Designing a minibinder against a Marispirochaeta peptidyl-prolyl isomerase

The target is a peptidyl-prolyl cis-trans isomerase from Marispirochaeta, possibly one domain of the full protein. Its site combines an aromatic-rich pocket, an exposed strand surface and several acidic loops.

Target sequence: MKIAQDTVVFIDYILNDGDGNLLEKSDREENFAYLHGYGQLPTKLEEALEGKEAGARVQVSLSPEEGFGDRDEKQIISVPRDRFPEDEEIVNGLQVEAETDHGHQVFTIIDIQDNTVTLDGNHPYAGVDLDFDVTVAQVRAATEEELDHGHVHTGDHHH

The starting binder has 76 residues and four helices: MPTKESLKKYLSILLEISEKNNEFGYRRVFLKILRRLKEKYKGSGFEDIVDEIYELRKKGGIFSKEAREKIKKIIQ

Predicted structure:
Amino acid sequence: MKIAQDTVVFIDYILNDGDGNLLEKSDREENFAYLHGYGQLPTKLEEALEGKEAGARVQVSLSPEEGFGDRDEKQIISVPRDRFPEDEEIVNGLQVEAETDHGHQVFTIIDIQDNTVTLDGNHPYAGVDLDFDVTVAQVRAATEEELDHGHVHTGDHHH
Amino acid sequence: MPTKESLKKYLSILLEISEKNNEFGYRRVFLKILRRLKEKYKGSGFEDIVDEIYELRKKGGIFSKEAREKIKKIIQ
Repeated sequence: MKIAQDTVVFIDYILNDGDGNLLEKSDREENFAYLHGYGQLPTKLEEALEGKEAGARVQVSLSPEEGFGDRDEKQIISVPRDRFPEDEEIVNGLQVEAETDHGHQVFTIIDIQDNTVTLDGNHPYAGVDLDFDVTVAQVRAATEEELDHGHVHTGDHHH
Repeated sequence: MPTKESLKKYLSILLEISEKNNEFGYRRVFLKILRRLKEKYKGSGFEDIVDEIYELRKKGGIFSKEAREKIKKIIQ
């Protein structure tokens, strides 16, 4: 079966930055599957997978604009340390939600000072060149339930 | 004692991240948050729903619409 709109696609991947440093890869114990045609992957990657079959290997490079955008300094904010309760453990790398002019937004803590916490609202790969190396493991038609729920049904079924 | 308000806080973070239509850069964060929730809410009245969300994420790869809708119902 070829990858097309409304197919479920199982992939194995390695993602490096533009300098060849490993960023992440698929987990052997966790299936990585997506529903094709719904923007669940970066557009350039989804387009490169269109029409491919199981066993195909694609290598796709994304600029920040094609990936997760440039870093935006306006997404870096400082909040008072006392906004976080003393009984709440905070560390660099922890995700928190904070109120903005556009509603609630998720931030990553990047610096903790005596009275100030610096928050970063950028995507972790903002400003990063991305090199995807993807192998298609399986392609099947999505079920009506998967299409209705936007949920890929993977893993063991009851026997 | 873990509270429903604390649970809503963590689930709101997962929901907001998942609405970006992909999980690259957030996969370890999602699993870290979900493992923390499983541990924190073990034995509570919320254990079953936390376990269900964890299994949906583990099986689906991409954080599913079904999982997001379950989270929205709890938060409201």

All structures and binding effects described here are computed, and none has been measured.

The binder's first helix lies along target Q95, V96 and V106, and the following loop places binder F24 in the pocket. Each trial modifies the reference, the best design so far, beginning with this one.

Trial 1 changes F to A at position 24 and E to D at position 66, for a predicted loss. The variant has no reliable pose. Binder F24 had nestled among target Y13, F32, L41, P42, F68, Y125 and F132, whereas binder E66 had no lasting contact. Emptying the pocket is the likelier cause, since alanine's methyl cannot replace a ring.

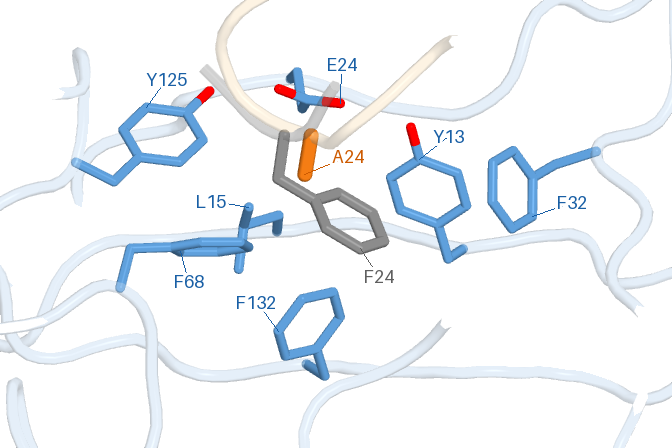
F to A at binder position 24, near target Y13, F32 and F68, with the old side chain gray, the new orange and target residues blue. In every panel, a dashed line is a polar contact in that particular model; the discussion ignores those that don't recur across predictions.

Trial 2 pairs S to R at position 12 with Y to W at position 26. Predicted affinity increases, and this becomes the reference. Binder R12 gives up serine's hydrogen bond to target E97 and only grazes it. Binder W26 rests on target H123 and P124 as tyrosine did, perhaps covering them better with its broader ring. Binder V29 also reaches target P124, and binder K58 forms a salt bridge with target E29.

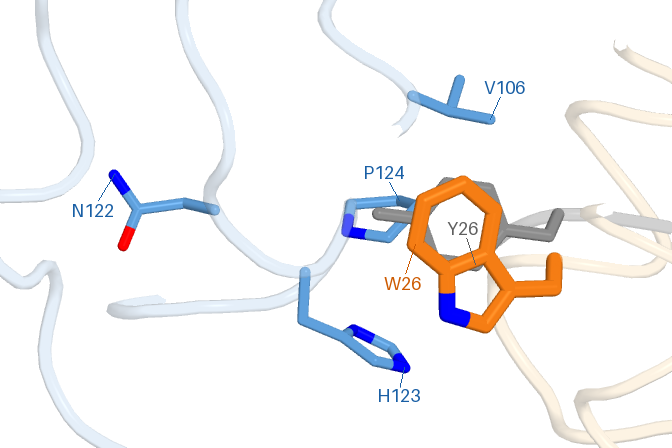
Y to W at binder position 26, with target V106, H123 and P124.

Trial 3 substitutes G to Y at position 25 and K to Y at position 58. Predicted binding is much weaker, and no dependable pose emerges. Binder G25 had hydrogen-bonded through its backbone to target E24, an approach that may leave no room for a ring. Tyrosine at 58 also cannot keep the salt bridge to target E29.

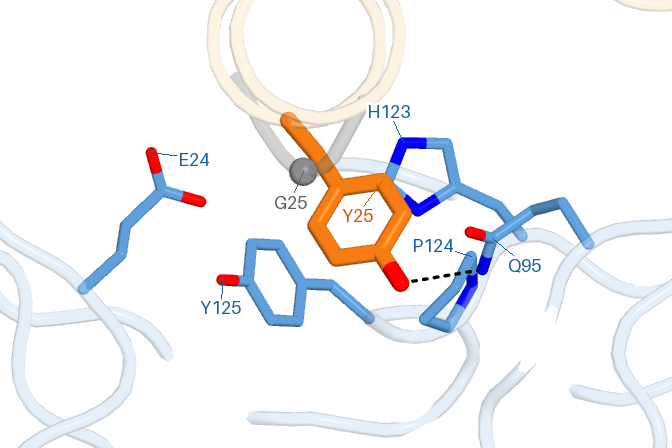
G to Y at binder position 25, near target E24, H123 and Y125.

Trial 4, K to E at position 9 with I to F at position 33, gives a large predicted loss. Binder E9 abandons lysine's salt bridge to target E88, as expected of a charge reversal. Binder F33 still touches target Q95, but binder I13 comes away from target Q95 and V106, suggesting that repulsion, added bulk or both displace the first helix.

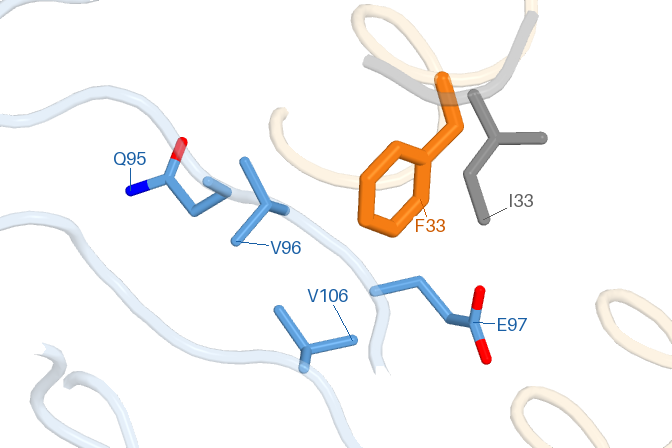
I to F at binder position 33, near target Q95 and V106, with the old binder laid onto the new pose.

Trial 5 makes K to R at position 9 and E to V at position 16. It outperforms the reference in silico and replaces it. Binder R9 preserves the salt bridge to target E88. Binder V16 lies against target H104, Q105 and V106, without the negative charge that glutamate held near target E97. Relieving that repulsion plausibly helps, though the substitutions are not tested separately.

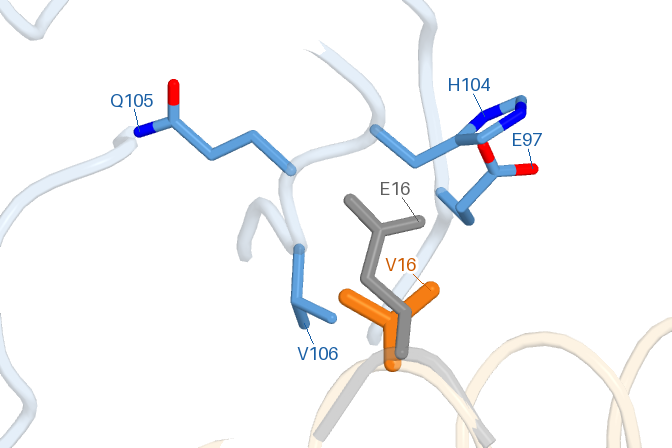
E to V at binder position 16, with target E97, H104 and V106.

Trial 6 combines R to L at position 9 with W to T at position 26, and predicted affinity decreases sharply. Binder L9 has no charge to offer target E88 and just brushes target P85. Binder T26 scarcely reaches target H123, where tryptophan had spanned target V106, H123 and P124. Either loss could account for the result.

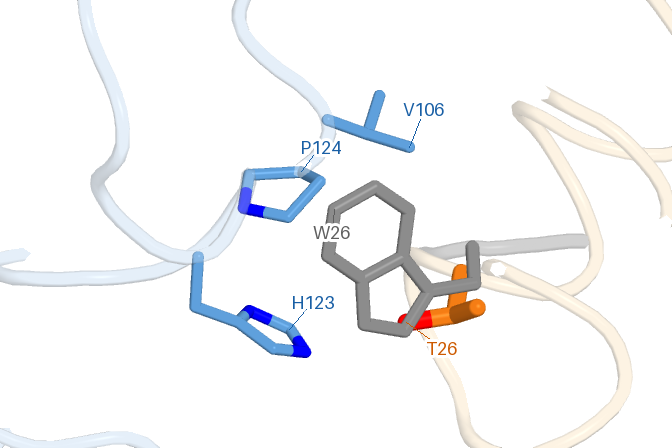
W to T at binder position 26, with target V106, H123 and P124.

Trial 7 introduces I to V at position 13, E to R at position 23 and K to E at position 32. The predicted gain makes it the new reference. Binder V13 keeps isoleucine's contacts along target Q95 to E97 and V106, while binder E32 loses a hydrogen bond to the backbone of target G93. Binder R23 leaves target F68 to lie on target F32 and hydrogen-bond to the backbone of target A33. Binder N21 picks up target G39 and Q40, so a better-seated loop may contribute.

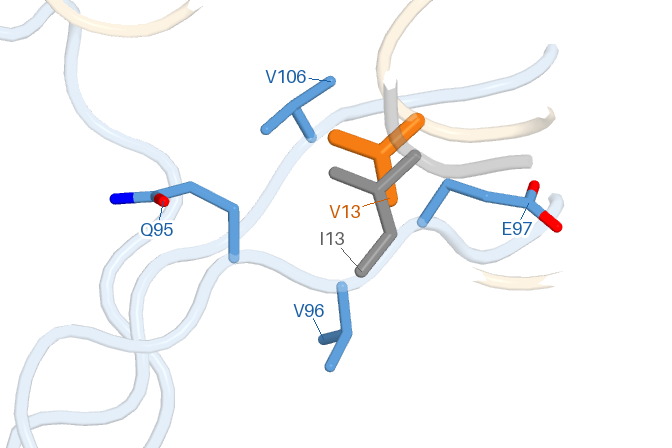
I to V at binder position 13, with target Q95, V96 and V106.

Trial 8 brings W to Y at position 26, R to K at position 28 and G to F at position 61. It underperforms in silico. Binder Y26 keeps target H123 and P124 but misses V106, consistent with a preference for the larger ring. Binder K28 trades arginine's packing on target E24 and Y125 for a hydrogen bond to the backbone of target L23. Binder F61 reaches target H153, evidently without compensating.

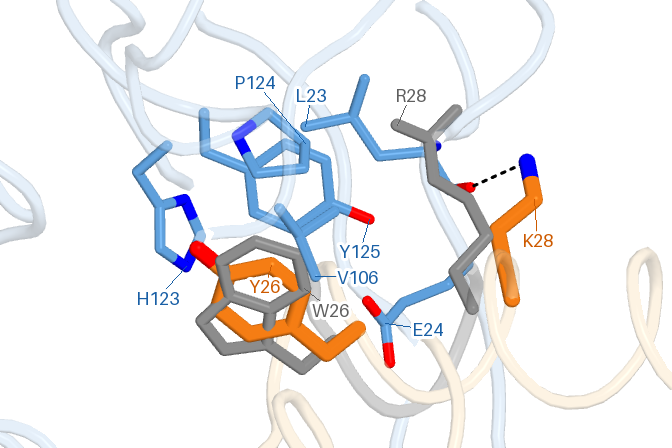
W to Y at binder position 26 and R to K at 28, near target E24, V106, P124 and Y125.

Trial 9, with V to T at position 13, N to P at position 22 and R to E at position 23, is predicted to impair binding. Binder T13 hydrogen-bonds to the backbone of target E97 but stops packing on target V96, and its hydroxyl may be costly to bury. Binder P22 lets go of target L41 and F68, while binder E23 returns to F68. This trial alone cannot apportion the loss.

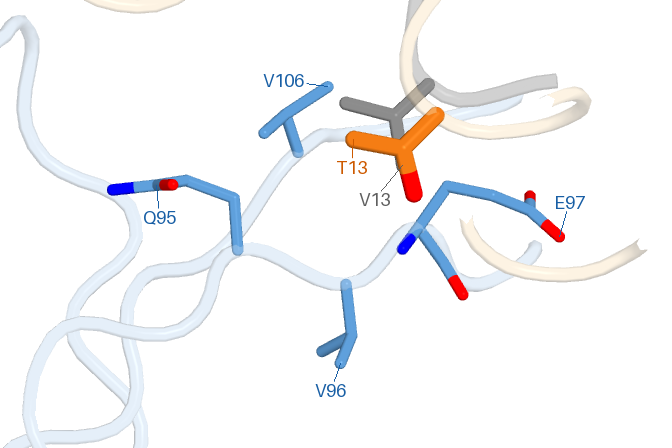
V to T at binder position 13, with target V96, E97 and V106.

Trial 10 changes G to F at position 61, K to N at position 65 and E to R at position 66. Predicted binding is essentially unchanged, so the reference stays. Binder G61 and K65 had only skimmed the target's C-terminal region, their replacements make no lasting contact, and binder R66 merely grazes target D156 and H157. These positions look peripheral.

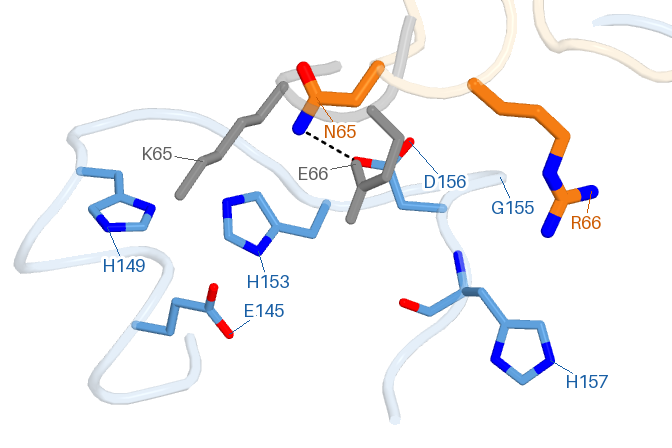
K to N at binder position 65 and E to R at 66, near target H149, D156 and H157.

Trial 11 makes F to Y at position 24, R to Y at position 57 and K to M at position 58. The predicted loss is large. Binder Y24 retains target F32, L41 and F132 but loses Y13, P42, L45, F68 and the backbone hydrogen bond to target H123, suggesting that the pocket accommodates a hydroxyl poorly. Binder Y57 also forfeits a salt bridge to target E29, against which binder M58 can only pack.

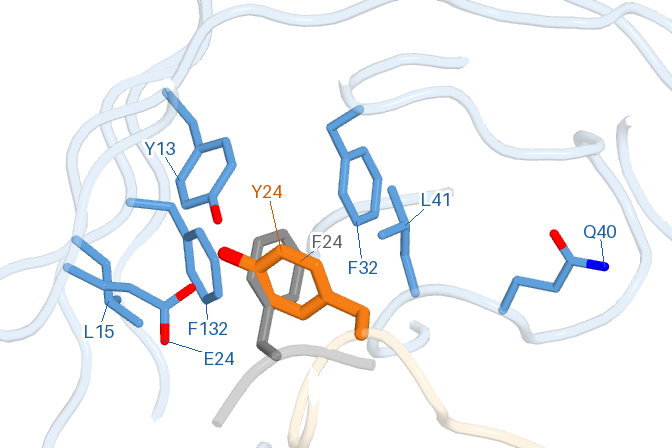
F to Y at binder position 24, with target Y13, F32, L41 and F132.

Trial 12 pairs F to M at position 24 with R to W at position 28. Predicted affinity falls steeply, with no trustworthy pose. Methionine is hydrophobic but lacks the flat face that phenylalanine presented to the pocket. Tryptophan may also crowd target E24 and Y125, where binder R28 had lain.

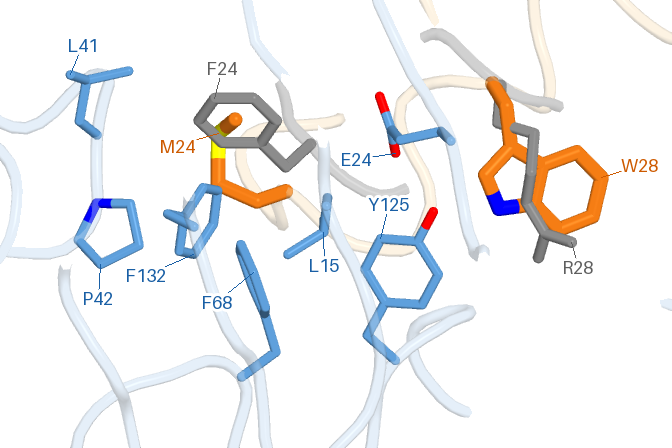
F to M at binder position 24 and R to W at 28, near target E24, F68 and Y125, with the variant laid onto the earlier pose.

Trial 13 substitutes R to E at position 9 and K to E at position 58, and predicted binding is weaker. Binder E9 now sets a like charge beside target E88 in place of a salt bridge. Binder K58 had only a marginal contact with target E29 to lose in this reference, which points toward position 9.

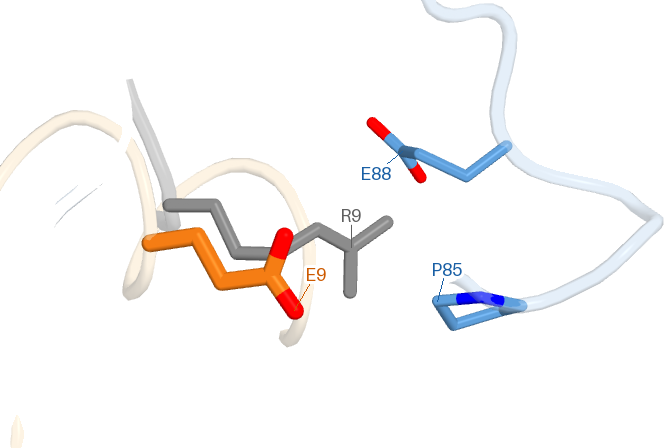
R to E at binder position 9, with target P85 and E88.

Trial 14, Y to F at position 10 with L to Y at position 31, performs about as well in silico and is not kept. Binder F10 rests on target L94 as tyrosine did, so the hydroxyl seems dispensable. Binder Y31 adds a hydrogen bond to target E30, but binder N21 loses target G39 and Q40, possibly offsetting it.

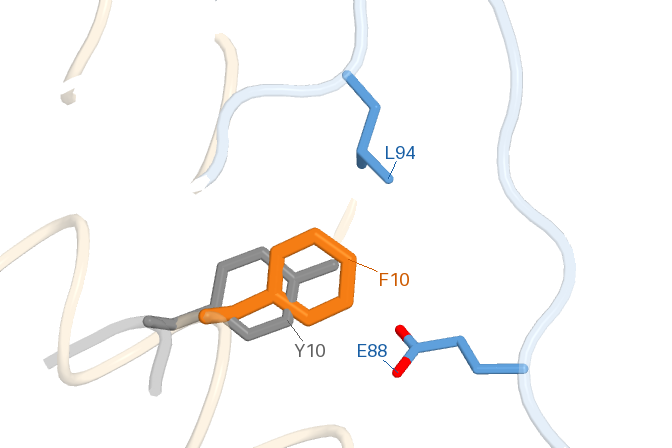
Y to F at binder position 10, with target E88 and L94.

Trial 15 introduces V to N at position 16, L to A at position 31 and G to A at position 61. It underperforms badly in silico and yields no convincing pose. Binder V16 had covered target H104 and V106, a patch that may disfavor a polar amide. Binder L31 and G61 hardly met the target, although shortening L31 could weaken the binder's own fold.

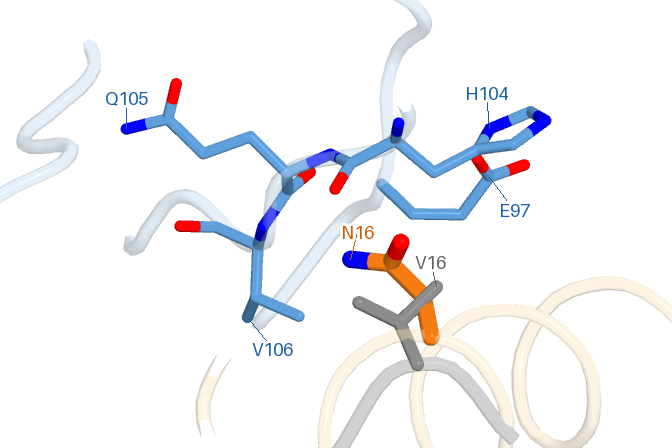
V to N at binder position 16, near target H104 and V106, with the variant laid onto the earlier pose.

Trial 16 repeats N to P at position 22 and R to E at position 23. Predicted affinity holds roughly level, and the reference stands. Binder P22 again disengages and binder E23 moves to target F68, while binder F24 gains target L15, E24 and Y125. Only position 13 distinguishes this variant from trial 9, which implicates threonine in that loss. Binder R23 also appears replaceable.

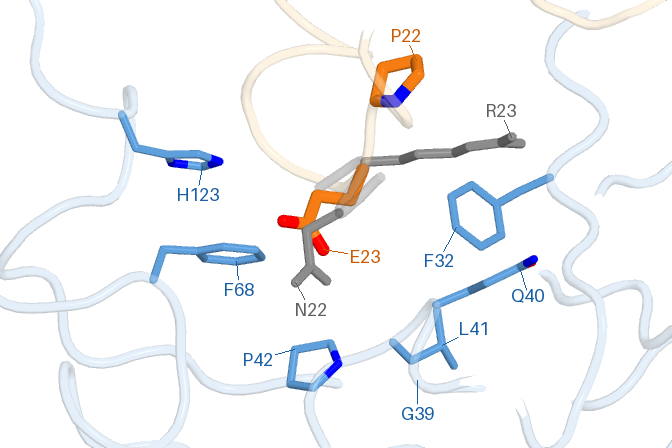
N to P at binder position 22 and R to E at 23, near target F32, L41 and F68.

Trial 17 combines Y to Q at position 10 with N to D at position 22. It is predicted to improve binding and is carried forward. Binder Q10 exchanges packing on target L94 for a hydrogen bond to the backbone of target Q95. Binder D22 releases target L41, keeps F68 and hydrogen-bonds to H123. Binder F24 loses target P42 but gains L15 and Y125. Either new hydrogen bond may help settle the binder.

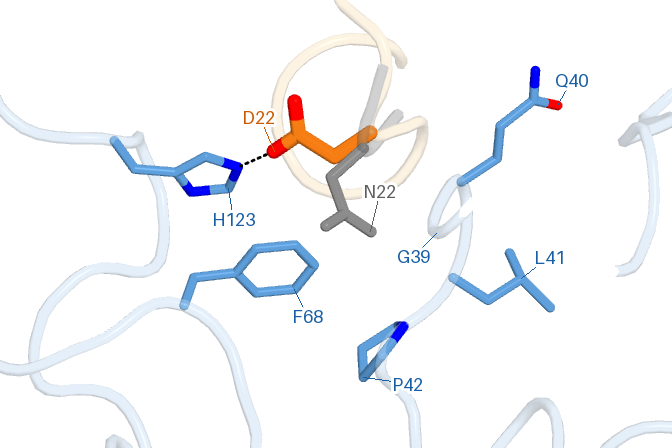
N to D at binder position 22, with target L41, F68 and H123.

Trial 18 makes N to P at position 21 and K to E at position 65, with little predicted effect, and is set aside. Binder P21 loses hydrogen bonds to the backbone of target Y38 and G39. Binder E65 loses a salt bridge to target E145 and contact with H153. These outlying interactions apparently contribute little.

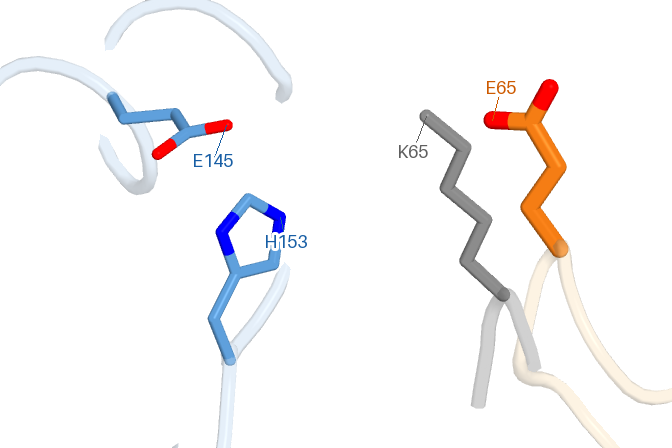
K to E at binder position 65, with target E145 and H153.

Trial 19 changes P to A at position 2, D to S at position 22 and R to P at position 28. Predicted binding is comparable, and the reference remains. Binder position 2 stays clear of the target, and binder S22 drops the hydrogen bond to target H123. Binder P28 keeps target E24 but loses L23 and Y125. Proline is often tolerated in a helix's first turn, and neither D22 nor R28 of the binder seems essential.

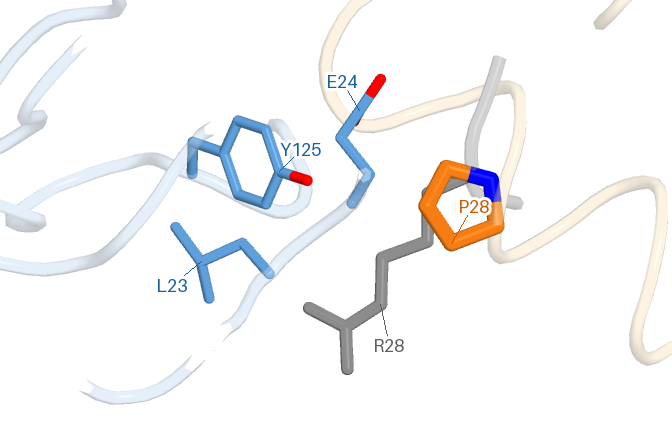
R to P at binder position 28, with target L23, E24 and Y125.

The best design is that of trial 17, which retains the substitutions from trials 2, 5 and 7. Its interface is confidently modelled, and its predicted binding is much stronger than the starting design's.

Final sequence: MPTKESLKRQLRVLLVISEKNDRFGWRRVFLEILRRLKEKYKGSGFEDIVDEIYELRKKGGIFSKEAREKIKKIIQ

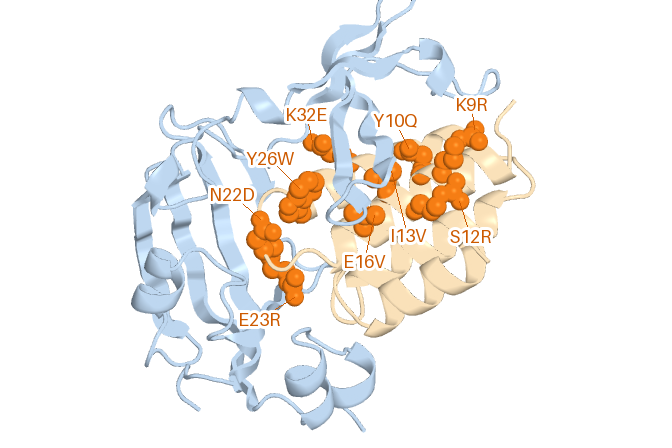
The final complex, with the target pale blue, the binder pale orange and side chains that differ from the start as orange spheres.

For this target, the predictions favor phenylalanine at binder position 24, filling the pocket around target Y13, F32 and F68. Every variant with alanine, methionine or tyrosine there fares worse, although each carries other substitutions. They also favor glycine at binder position 25, close to target E24, and tryptophan at 26, across target V106, H123 and P124.

Along the binder's first helix, they favor small hydrophobic side chains at 13 and 16 against target V106, and a positive charge at 9 facing target D87 and E88. Glutamine at 10 with aspartate at 22 is a useful pair, and basic residues at 57 and 58 suit target E29. Binder positions 21 to 23, 65 and 66 appear more forgiving. The changes to avoid are polar residues at 13 or 16, loss of the positive charge at 9, bulk at 25, a smaller side chain at 26 and any disturbance of the ring at 24.